Interviewer: The target is the IrrE N-terminal-like domain-containing protein.
Target sequence: MKFKNAKGEKFDIEFRKPNKRFFGEDCDGYCTAKRVVINPDRTDQTQLNTIIHEVAHAFFWDKKEYEIKRYADTMSRLLYNELKWRKSIDKSKEK
Starting heavy-chain and light-chain sequences: VH: QVQLKESGPGLVQPSQTLSLTCTVSGFDLDYYSVNWVRQATGRGLEWMGGVNRDDIKAYNSALKSRLTITRDTSKSQVFLKMHSLQSEDTATYYCARGRDYSSHTIDGLDAWGQGTTVTVSS VL: DIQMTQSPASLSASLGETVTIECRASEDIDDFLAWYQQKPGKSPQLLIYNADVLATGVPSRFSGSGSGTQYSLKINSLQSEDVASYFCQHAVMIPQTFGGGTKLELK

Structure prediction before any mutation:
């Protein structure tokens, strides 16, 4: 999957386990200048939170970790818990 | 405009302490790391250490026992202090900026000072 | 500790040639690799980061490639201003190790 931030910079979103030697075993995901990596060995709700969190870093690299965390926790609660948004059921056809 | 400038003494005697200052402008230390890198004449680059935007320090293990990096964000300055200088510490010393998207990764050193040459001699 | 092995140590090439410089990491660094150019008497400048992303203002004749433990810097159509030393660096968490460098000269 691909997206662009507000400056038009391109990013890839990859679903794969972060390298535990570099990031430890508890890493849910990370962002670089060209990619967002999301740990697929997490619940759908955790993956949604992590997607929002790391994409926010791609848009707002000048924000502190606690600000991004609060934003992602709030957005994932609103979307997943309150509004009941879920992943598409046709994802297997897309692969 | 992003700039980094190293300043300090050019000549230091053996066993003395080196003190260098990196003065930055055009960016905020609250959002970028600053790293110290040195290069002896005709040699490769050696990462010495750095301080990130959360004031977390990291040091090259070979230098850790005699190296201290600190910063003053209100003055836009990063400091290097290295004790017990020897002749093999003669080098050009650079400060360089790294971007932290999060606390996990750095995209390389995207802006460098022009360097300051330090000679260790009697 | 991650070791960076760079080859060749020196290189002579003619204007207009394509040159390739290699960098090998002692373990998989997941594209956390940067390339720097240092012209004689100047400070290093970032060319490429994340293995294949050009830094701002770098000419498109420079390109990076590779993955895992093997990475390359390629210079197409060599120009006289490309006479420099080139260094790779792993950038995992905190930059720790540079390659030994490659000195590029004109024939």
């Amino acid at each position: 999957m691909k997206f662009k931030n507000a400056k038009g910079e391109k990013f890839d979103i990859e679903f794969r386990k972060p390298n535990k030697r570099f990031f430890g075993e508890d890493c849910d995901g990370y962002c670089t200048a060209k990619r967002v990596v999301i740990n697929p060995d997490r619940t759908d709700q955790t993956q949604l939170n992590t997607i929002i969190h790391e994409v926010a870093h791609a848009f707002f690299w000048d924000k502190k970790e606690y600000e991004i965390k609060r934003y992602a926790d709030t957005m994932s609660r609103l979307l997943y818990n309150e509004l009941k948004w879920r992943k598409s059921i046709d994802k297997s056809k897309e692969k | 405009q992003v700039q980094l400038k190293e300043s300090g003494p050019g000549l230091v005697q053996p066993s003395q302490t080196l003190s260098l200052t990196c003065t930055v402008s055009g960016f905020d230390l609250d959002y970028y790391s600053v790293n110290w890198v040195r290069q002896a004449t005709g040699r490769g680059l050696e990462w010495m250490g750095g301080v990130n935007r959360d004031d977390i320090k990291a040091y090259n293990s070979a230098l850790k026992s005699r190296l201290t990096i600190t910063r003053d964000t209100s003055k836009s300055q990063v400091f290097l202090k290295m004790h017990s200088l020897q002749s093999e510490d003669t080098a050009t010393y650079y400060c360089a900026r790294g971007r932290d998207y999060s606390s996990h990764t750095i995209d390389g050193l995207d802006a460098w000072g022009q360097g300051t040459t330090v000679t260790v001699s009697s | 500790d991650i070791q960076m092995t760079q080859s060749p140590a020196s290189l002579s090439a003619s204007l207009g040639e394509t040159v390739t410089i290699e960098c090998r990491a002692s373990e998989d660094i997941d594209d956390f690799l940067a390339w720097y150019q240092q012209k004689p008497g100047k400070s290093p400048q970032l060319l490429i980061y994340n293995a294949d992303v050009l830094a701002t203002g770098v000419p498109s004749r420079f390109s990076g490639s590779g993955s895992g433990t093997q990475y390359s810097l390629k210079i197409n159509s060599l120009q006289s201003e490309d006479v420099a030393s080139y260094f790779c660096q792993h950038a995992v968490m905190i930059p720790q190790t540079f390659g030994g460098g490659t000195k590029l000269e004109l024939k």
The structures and the direction of every binding change here come from computation, and no measurement has confirmed them. Counting residues straight along each chain, what does the heavy-chain change Y to S at position 101, in CDR-H3, do?

Designer: It comes out level with the parent in the prediction, so the starting design stays the parent. Y101 rests against the target's C31, T32, A33 and W61, and its backbone hydrogen-bonds to H57. S101 keeps only a light touch on C31, T32 and W61. A small polar side chain can't cover what an aromatic ring covers, yet the predicted ranking doesn't suffer, and the contacts don't explain why.

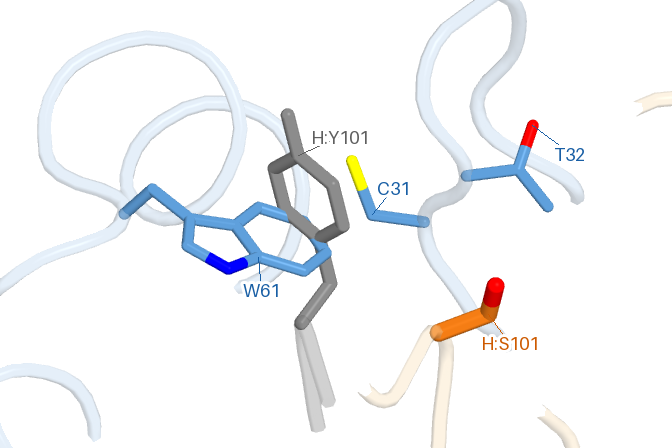
Heavy-chain Y to S at position 101, with the old side chain in gray, the new one in orange and the target's C31, T32 and W61 in blue; the old binder is superimposed on the new model. Here and below, any dashes link polar atoms that lie close in one sampled model; a bond that most other predictions lack is treated as absent in the text.

Interviewer: Next is heavy-chain R to S at position 53, in CDR-H2.

Designer: Again the variant comes out level in the prediction, and the parent is unchanged. The R53 side chain hydrogen-bonds to the backbone of the target's W61 and K63. S53 is much shorter and holds no lasting contact with the target. Elsewhere, the light-chain N50 side chain picks up a hydrogen bond to the backbone of A33, which may offset part of the loss.

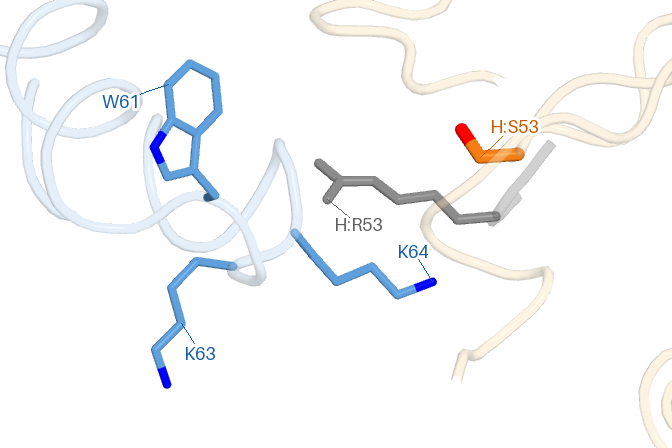
Heavy-chain R to S at position 53, shown with the target's W61, K63 and K64.

Interviewer: And heavy-chain Y to I at position 31, in CDR-H1?

Designer: This variant comes out ahead in the prediction and becomes the new parent. Both Y31 and I31 lie against the target's D62, so the direct contact looks much the same. What's new is nearby: heavy-chain R53 now forms a salt bridge with E65, a pairing of opposite charges. That may contribute, but the contacts at position 31 don't account for the gain by themselves.

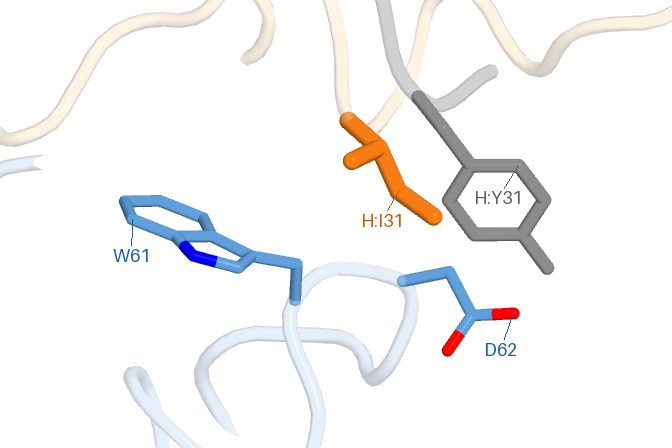
Heavy-chain Y to I at position 31, shown with the target's W61 and D62.

Interviewer: Now a pair in light-chain CDR-L2: N to E at position 50 together with V to I at position 53.

Designer: Together they come out ahead in the prediction, and both are carried into the new parent. N50 hydrogen-bonds to the target's T32 and sits against K34, with a backbone hydrogen bond to K34 as well. E50 keeps all of that, adds contact with T32 and a side-chain hydrogen bond to the backbone of A33, and forms a salt bridge with R35. V53 touches K34, while the slightly larger I53 reaches A33 too. A negative side chain beside positive R35 is a reasonable explanation, but this variant can't divide the credit between the two changes.

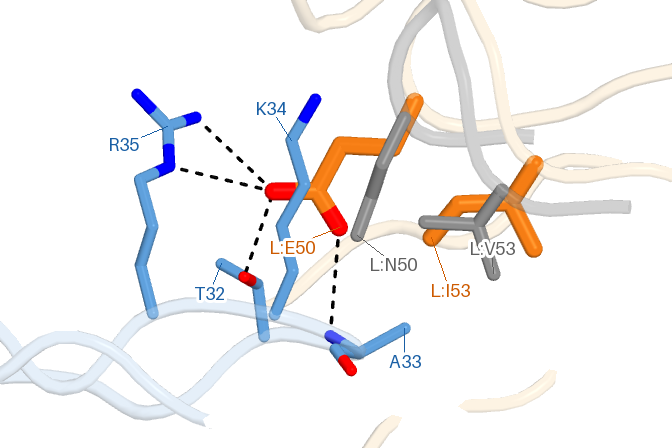
Light-chain N to E at position 50 and V to I at position 53, shown with the target's T32, A33, K34 and R35.

Interviewer: Another pair: heavy-chain Y to F at position 101, and light-chain Y to L at position 49, a framework residue.

Designer: The pair comes out level with the parent in the prediction, so neither change is kept. F101 still covers the target's C31, T32 and W61, but it loses Y101's contact with A33 and the backbone hydrogen bond to H57. At position 49, Y and L both rest against A33. Heavy-chain Y32 gains a hydrogen bond to D62, and several light-chain contacts around R21 and F22 trade places. One inference is that these shifts roughly cancel, with both new residues still nonpolar enough to cover the surface.

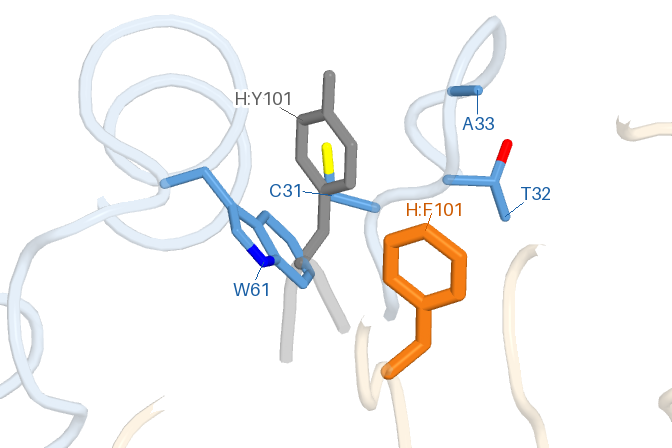
Heavy-chain Y to F at position 101, part of the pair with light-chain Y to L at position 49, shown with the target's C31, T32, A33 and W61 and the old binder superimposed on the new model.

Interviewer: What about light-chain I to T at position 94, in CDR-L3?

Designer: No real difference: it comes out level in the prediction, and the parent stays. I94 only grazes the target's R21 and F22, and T94 has no lasting contact at all. Light-chain M93 moves onto R21, while I2 leaves F22 and E27 leaves R21. Since I94 contributes so little contact here, swapping it for a more polar residue probably costs little.

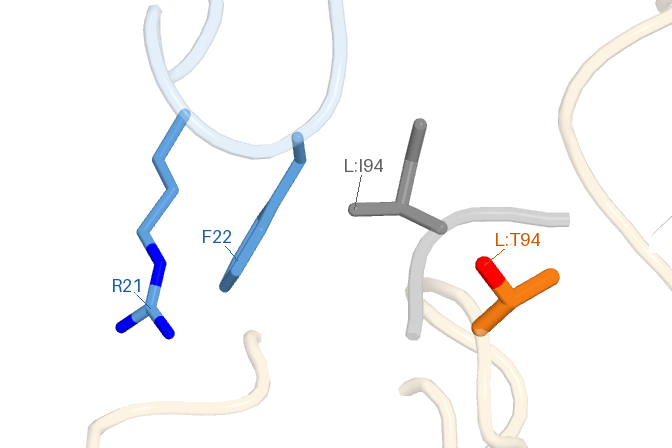
Light-chain I to T at position 94, shown with the target's R21 and F22.

Interviewer: Then light-chain E to I at position 50.

Designer: That one comes out behind in the prediction, so the parent keeps E50. The E50 side chain hydrogen-bonds to the target's T32 and to the backbone of A33, and it forms a salt bridge with R35. I50 keeps only its contact with K34 and the backbone hydrogen bond to K34. Light-chain D31 picks up a salt bridge with R35, but that doesn't restore the ranking. The likely reason is that a nonpolar side chain can't replace a negative charge next to R35.

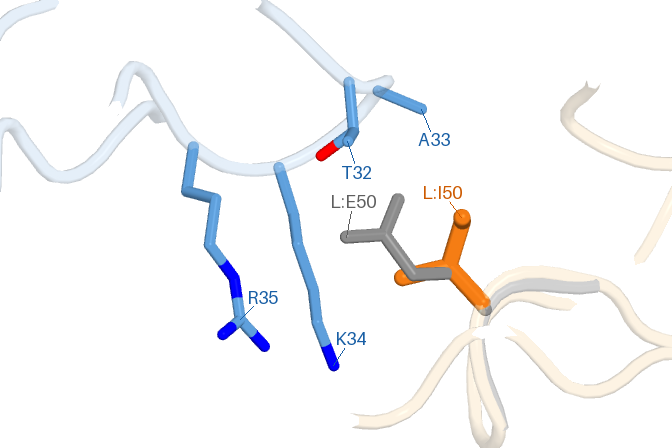
Light-chain E to I at position 50, shown with the target's T32, A33, K34 and R35.

Interviewer: Light-chain P to L at position 95, in CDR-L3?

Designer: It comes out ahead in the prediction, and L95 joins the parent. P95 has no lasting contact with the target, whereas L95 lies against F22. Across the interface, the heavy-chain R53 side chain gains a hydrogen bond to the backbone of K63, and heavy-chain D54 moves up against E65, putting two negative charges close together. Nonpolar contact between L95 and F22 may be part of the gain, though the other shifts leave that open.

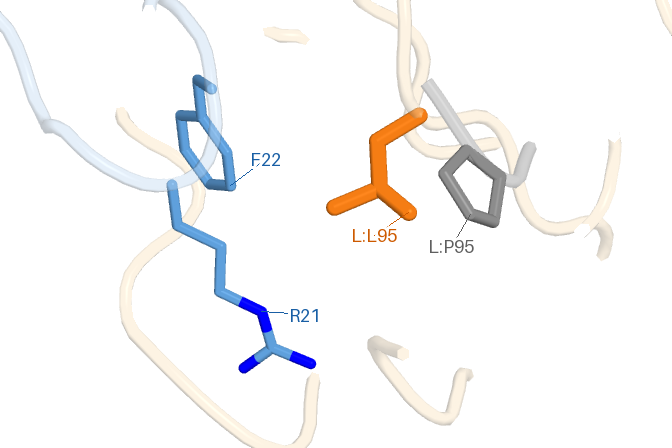
Light-chain P to L at position 95, shown with the target's R21 and F22.

Interviewer: Light-chain D to Q at position 52, in CDR-L2.

Designer: Level with the parent in the prediction, so D52 remains. D52 forms a salt bridge with the target's K34, and Q52 replaces it with a hydrogen bond to the same residue. Heavy-chain D54 also loses its contact with E65. Q has no charge but is still polar, which may be enough to satisfy K34 at this spot.

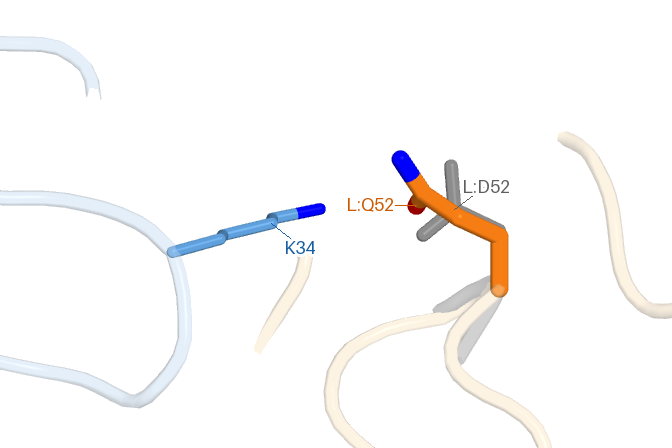
Light-chain D to Q at position 52, shown with the target's K34.

Interviewer: Light-chain I to V at position 29, in CDR-L1?

Designer: The variant comes out level in the prediction and isn't carried forward. I29 rests against the target's F22, and V29, which is slightly smaller, only brushes it. Heavy-chain D54 again drops its contact with E65. The loss of side chain is small and the character stays nonpolar, which fits a ranking that hardly moves.

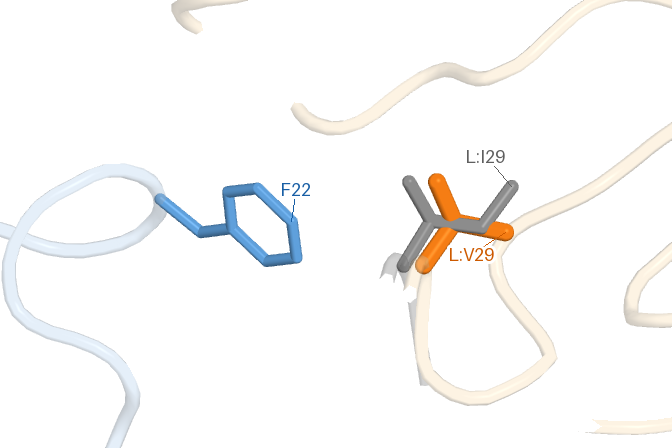
Light-chain I to V at position 29, shown with the target's F22.

Interviewer: How does heavy-chain R to Y at position 99, in CDR-H3, fare?

Designer: It finishes level with the parent in the prediction, and R99 stays. R99 lies against the target's W61. Y99 does too, and its side chain adds a hydrogen bond to W61's backbone. Heavy-chain D28 also gains a salt bridge with K64. Against that, heavy-chain R53 loses its hydrogen bond to W61's backbone, and heavy-chain Y101 loses contact with A58 and W61. Y99 seems to gain its place on W61 at the expense of its neighbors.

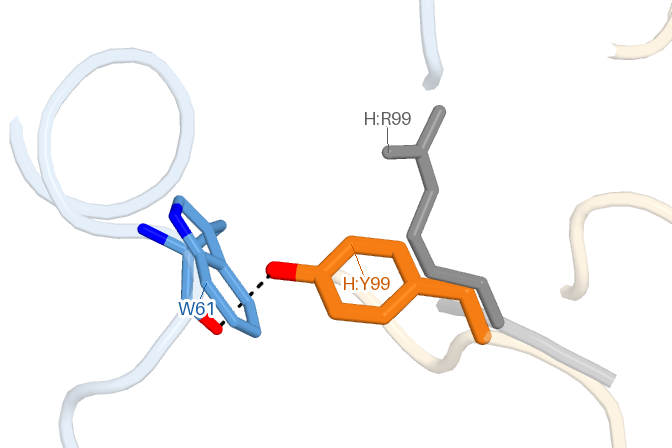
Heavy-chain R to Y at position 99, shown with the target's W61.

Interviewer: Heavy-chain D to G at position 54, in CDR-H2.

Designer: Once more the prediction has it level, and the parent holds. D54 sits against the target's E65, with like charges close together. G54 has no side chain and makes no lasting contact. Removing D54 ends an unfavorable charge pairing but also gives up contact, and those two effects may balance.

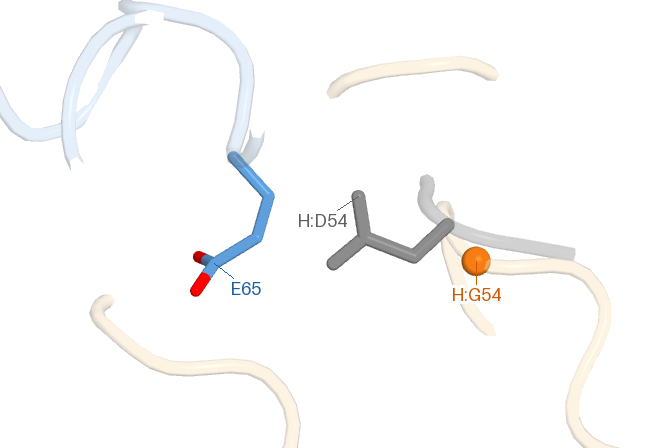
Heavy-chain D to G at position 54, shown with the target's E65.

Interviewer: Heavy-chain I to M at position 31?

Designer: That comes out level in the prediction, so I31 is retained. I31 lies against the target's W61 and D62. The longer M31 keeps both and also reaches K64, while heavy-chain S102 gains contact with H57. Both side chains are nonpolar and similar in bulk, so the added reach seems to bring no predicted advantage.

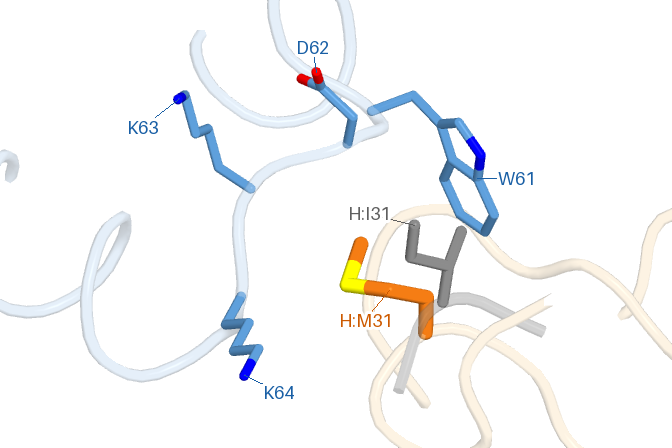
Heavy-chain I to M at position 31, shown with the target's W61, D62, K63 and K64.

Interviewer: Heavy-chain Y to F at position 101, this time alone.

Designer: Alone, it comes out level with the parent in the prediction, and Y101 stays. Y101 now covers the target's F11, C31, T32, A33, A58 and W61, with a backbone hydrogen bond to H57. F101 gives up only F11 and keeps that hydrogen bond. Heavy-chain S102 gains contact with Y30 and C31. The two residues differ by a single hydroxyl, and the aromatic ring is probably what does most of the covering.

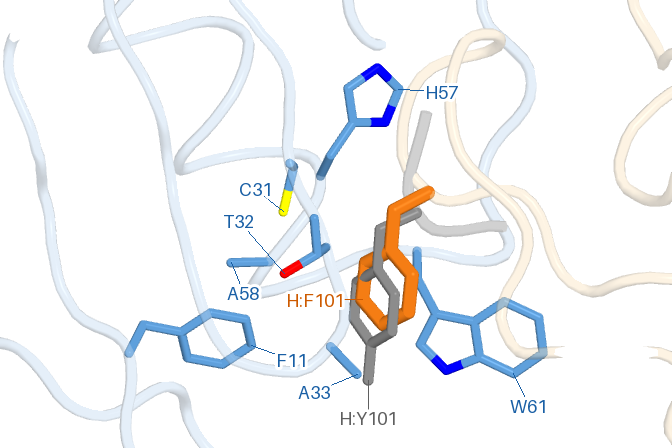
Heavy-chain Y to F at position 101, shown with the target's F11, C31, T32, A33, H57, A58 and W61.

Interviewer: Heavy-chain D to G at position 100, in CDR-H3?

Designer: This variant comes out ahead in the prediction, and G100 enters the parent. Neither D100 nor G100 does more than skim the target's W61, so the direct contact explains nothing. The changes are in the neighbors: heavy-chain S102 gains a hydrogen bond to E54, light-chain F32 gains contact with F22, and heavy-chain H104 loses contact with C27 and Y30. Losing a charged side chain may let the loop settle differently, but that's only an inference.

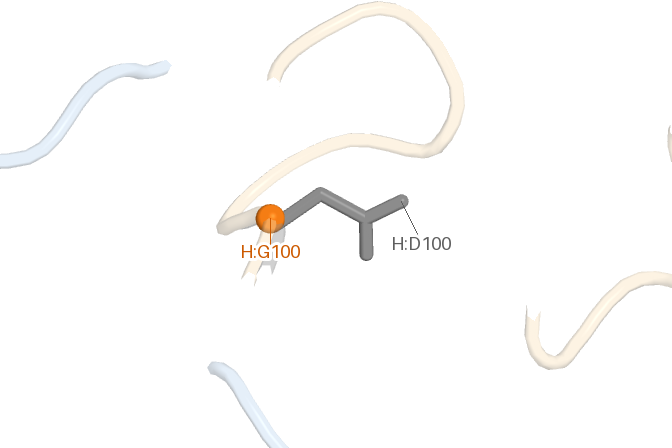
Heavy-chain D to G at position 100, where no target residue is close enough to be drawn.

Interviewer: Light-chain F to H at position 32, in CDR-L1.

Designer: It comes out level in the prediction, and F32 stays in the parent. F32 lies against the target's F22, F23, Y30 and T32, and H32 keeps all but T32. The light-chain E50 side chain loses its hydrogen bond to A33's backbone, while heavy-chain T105 gains contact with T32 and light-chain D31 with K34. H is more polar than F but still aromatic, which may be why most of the contact survives.

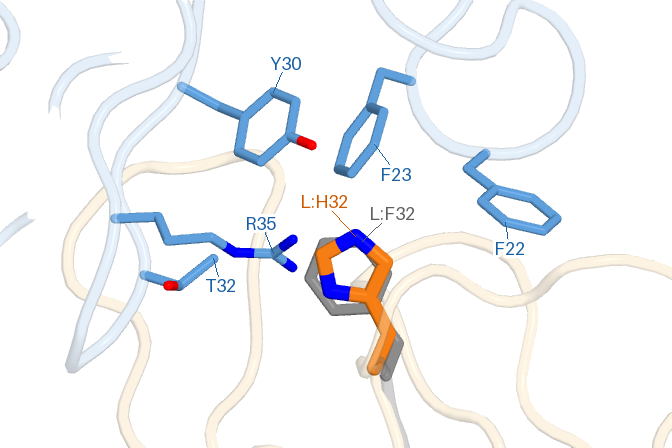
Light-chain F to H at position 32, shown with the target's F22, F23, Y30, T32 and R35.

Interviewer: And light-chain L to Y at position 95?

Designer: The prediction puts it level with the parent, so L95 remains. L95 rests against the target's R21 and F22, yet Y95 has no lasting contact with the target. Because the ranking holds without that contact, touching F22 can't be the whole reason L95 came out ahead of P95. The contacts leave that earlier gain partly unexplained.

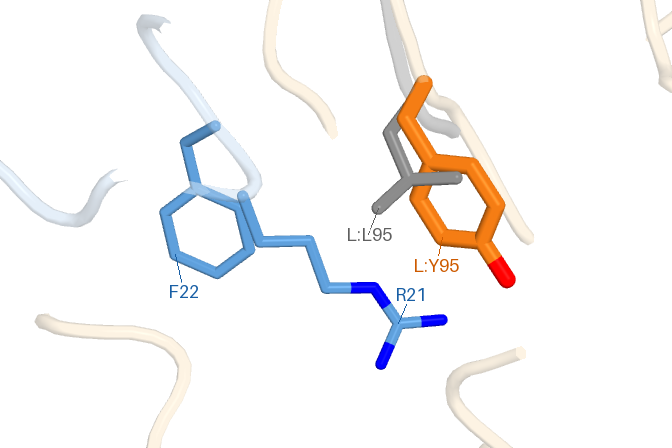
Light-chain L to Y at position 95, shown with the target's R21 and F22.

Interviewer: Which design stands as the best overall?

Designer: The parent carrying heavy-chain I31 and G100 with light-chain E50, I53 and L95. It comes out far ahead of the starting design in the prediction, and its interface is modelled with confidence.
Best design, heavy-chain and light-chain sequences: VH: QVQLKESGPGLVQPSQTLSLTCTVSGFDLDIYSVNWVRQATGRGLEWMGGVNRDDIKAYNSALKSRLTITRDTSKSQVFLKMHSLQSEDTATYYCARGRGYSSHTIDGLDAWGQGTTVTVSS VL: DIQMTQSPASLSASLGETVTIECRASEDIDDFLAWYQQKPGKSPQLLIYEADILATGVPSRFSGSGSGTQYSLKINSLQSEDVASYFCQHAVMILQTFGGGTKLELK

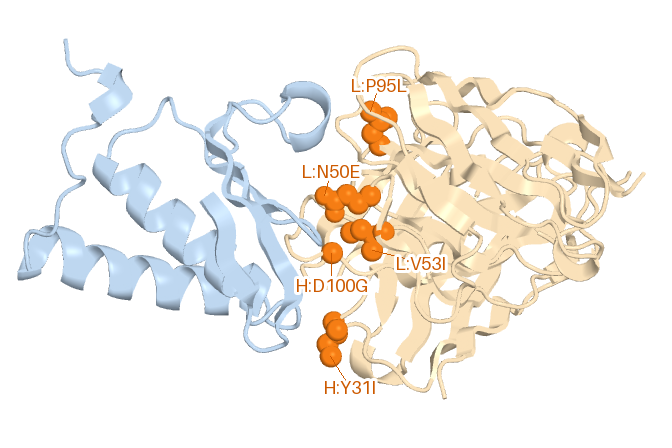
The whole final complex, with the target in pale blue, the binder in pale orange and the side chains that differ from the start as orange spheres.

Interviewer: So what does this target want from a binder?

Designer: The clearest lesson is at light-chain position 50. The predictions favor a negative side chain there, facing T32, A33, K34 and R35 on the target. E came out ahead of N, though alongside the change at position 53, and replacing E with I came out behind. A nonpolar residue at position 50 is the one thing these predictions plainly advise against.

The target is also rich in positive charge near the light chain. In the final model, E27 pairs with R21, D30 with R16 and R35, and D31 and D52 with K34. Keeping acids there is sensible chemistry, but only position 52 was varied, and Q did as well as D.

Interviewer: And the nonpolar side of the interface?

Designer: The target's F22 and F23 are met by a light-chain cluster that includes F32, V92 and L95. At position 95 the predictions favor L over P, with Y level with L, so contact there isn't strictly required. Positions 29, 32 and 94 tolerate the swaps tried.

On the heavy chain, Y101 makes the broadest contact, reaching from F11 to W61, yet F and even S came out level. An aromatic residue suits the surface, but the ranking doesn't depend on it. At position 31, I is favored over Y, and M does equally well, so a nonpolar, non-aromatic side chain fits beside W61 and D62. At position 100, G is favored over D, for reasons the contacts don't settle. Positions 53, 54 and 99 look forgiving, since losing or replacing their contacts left the prediction level.

The broader caution is that a new contact alone doesn't promise a better prediction, and a lost one doesn't always hurt.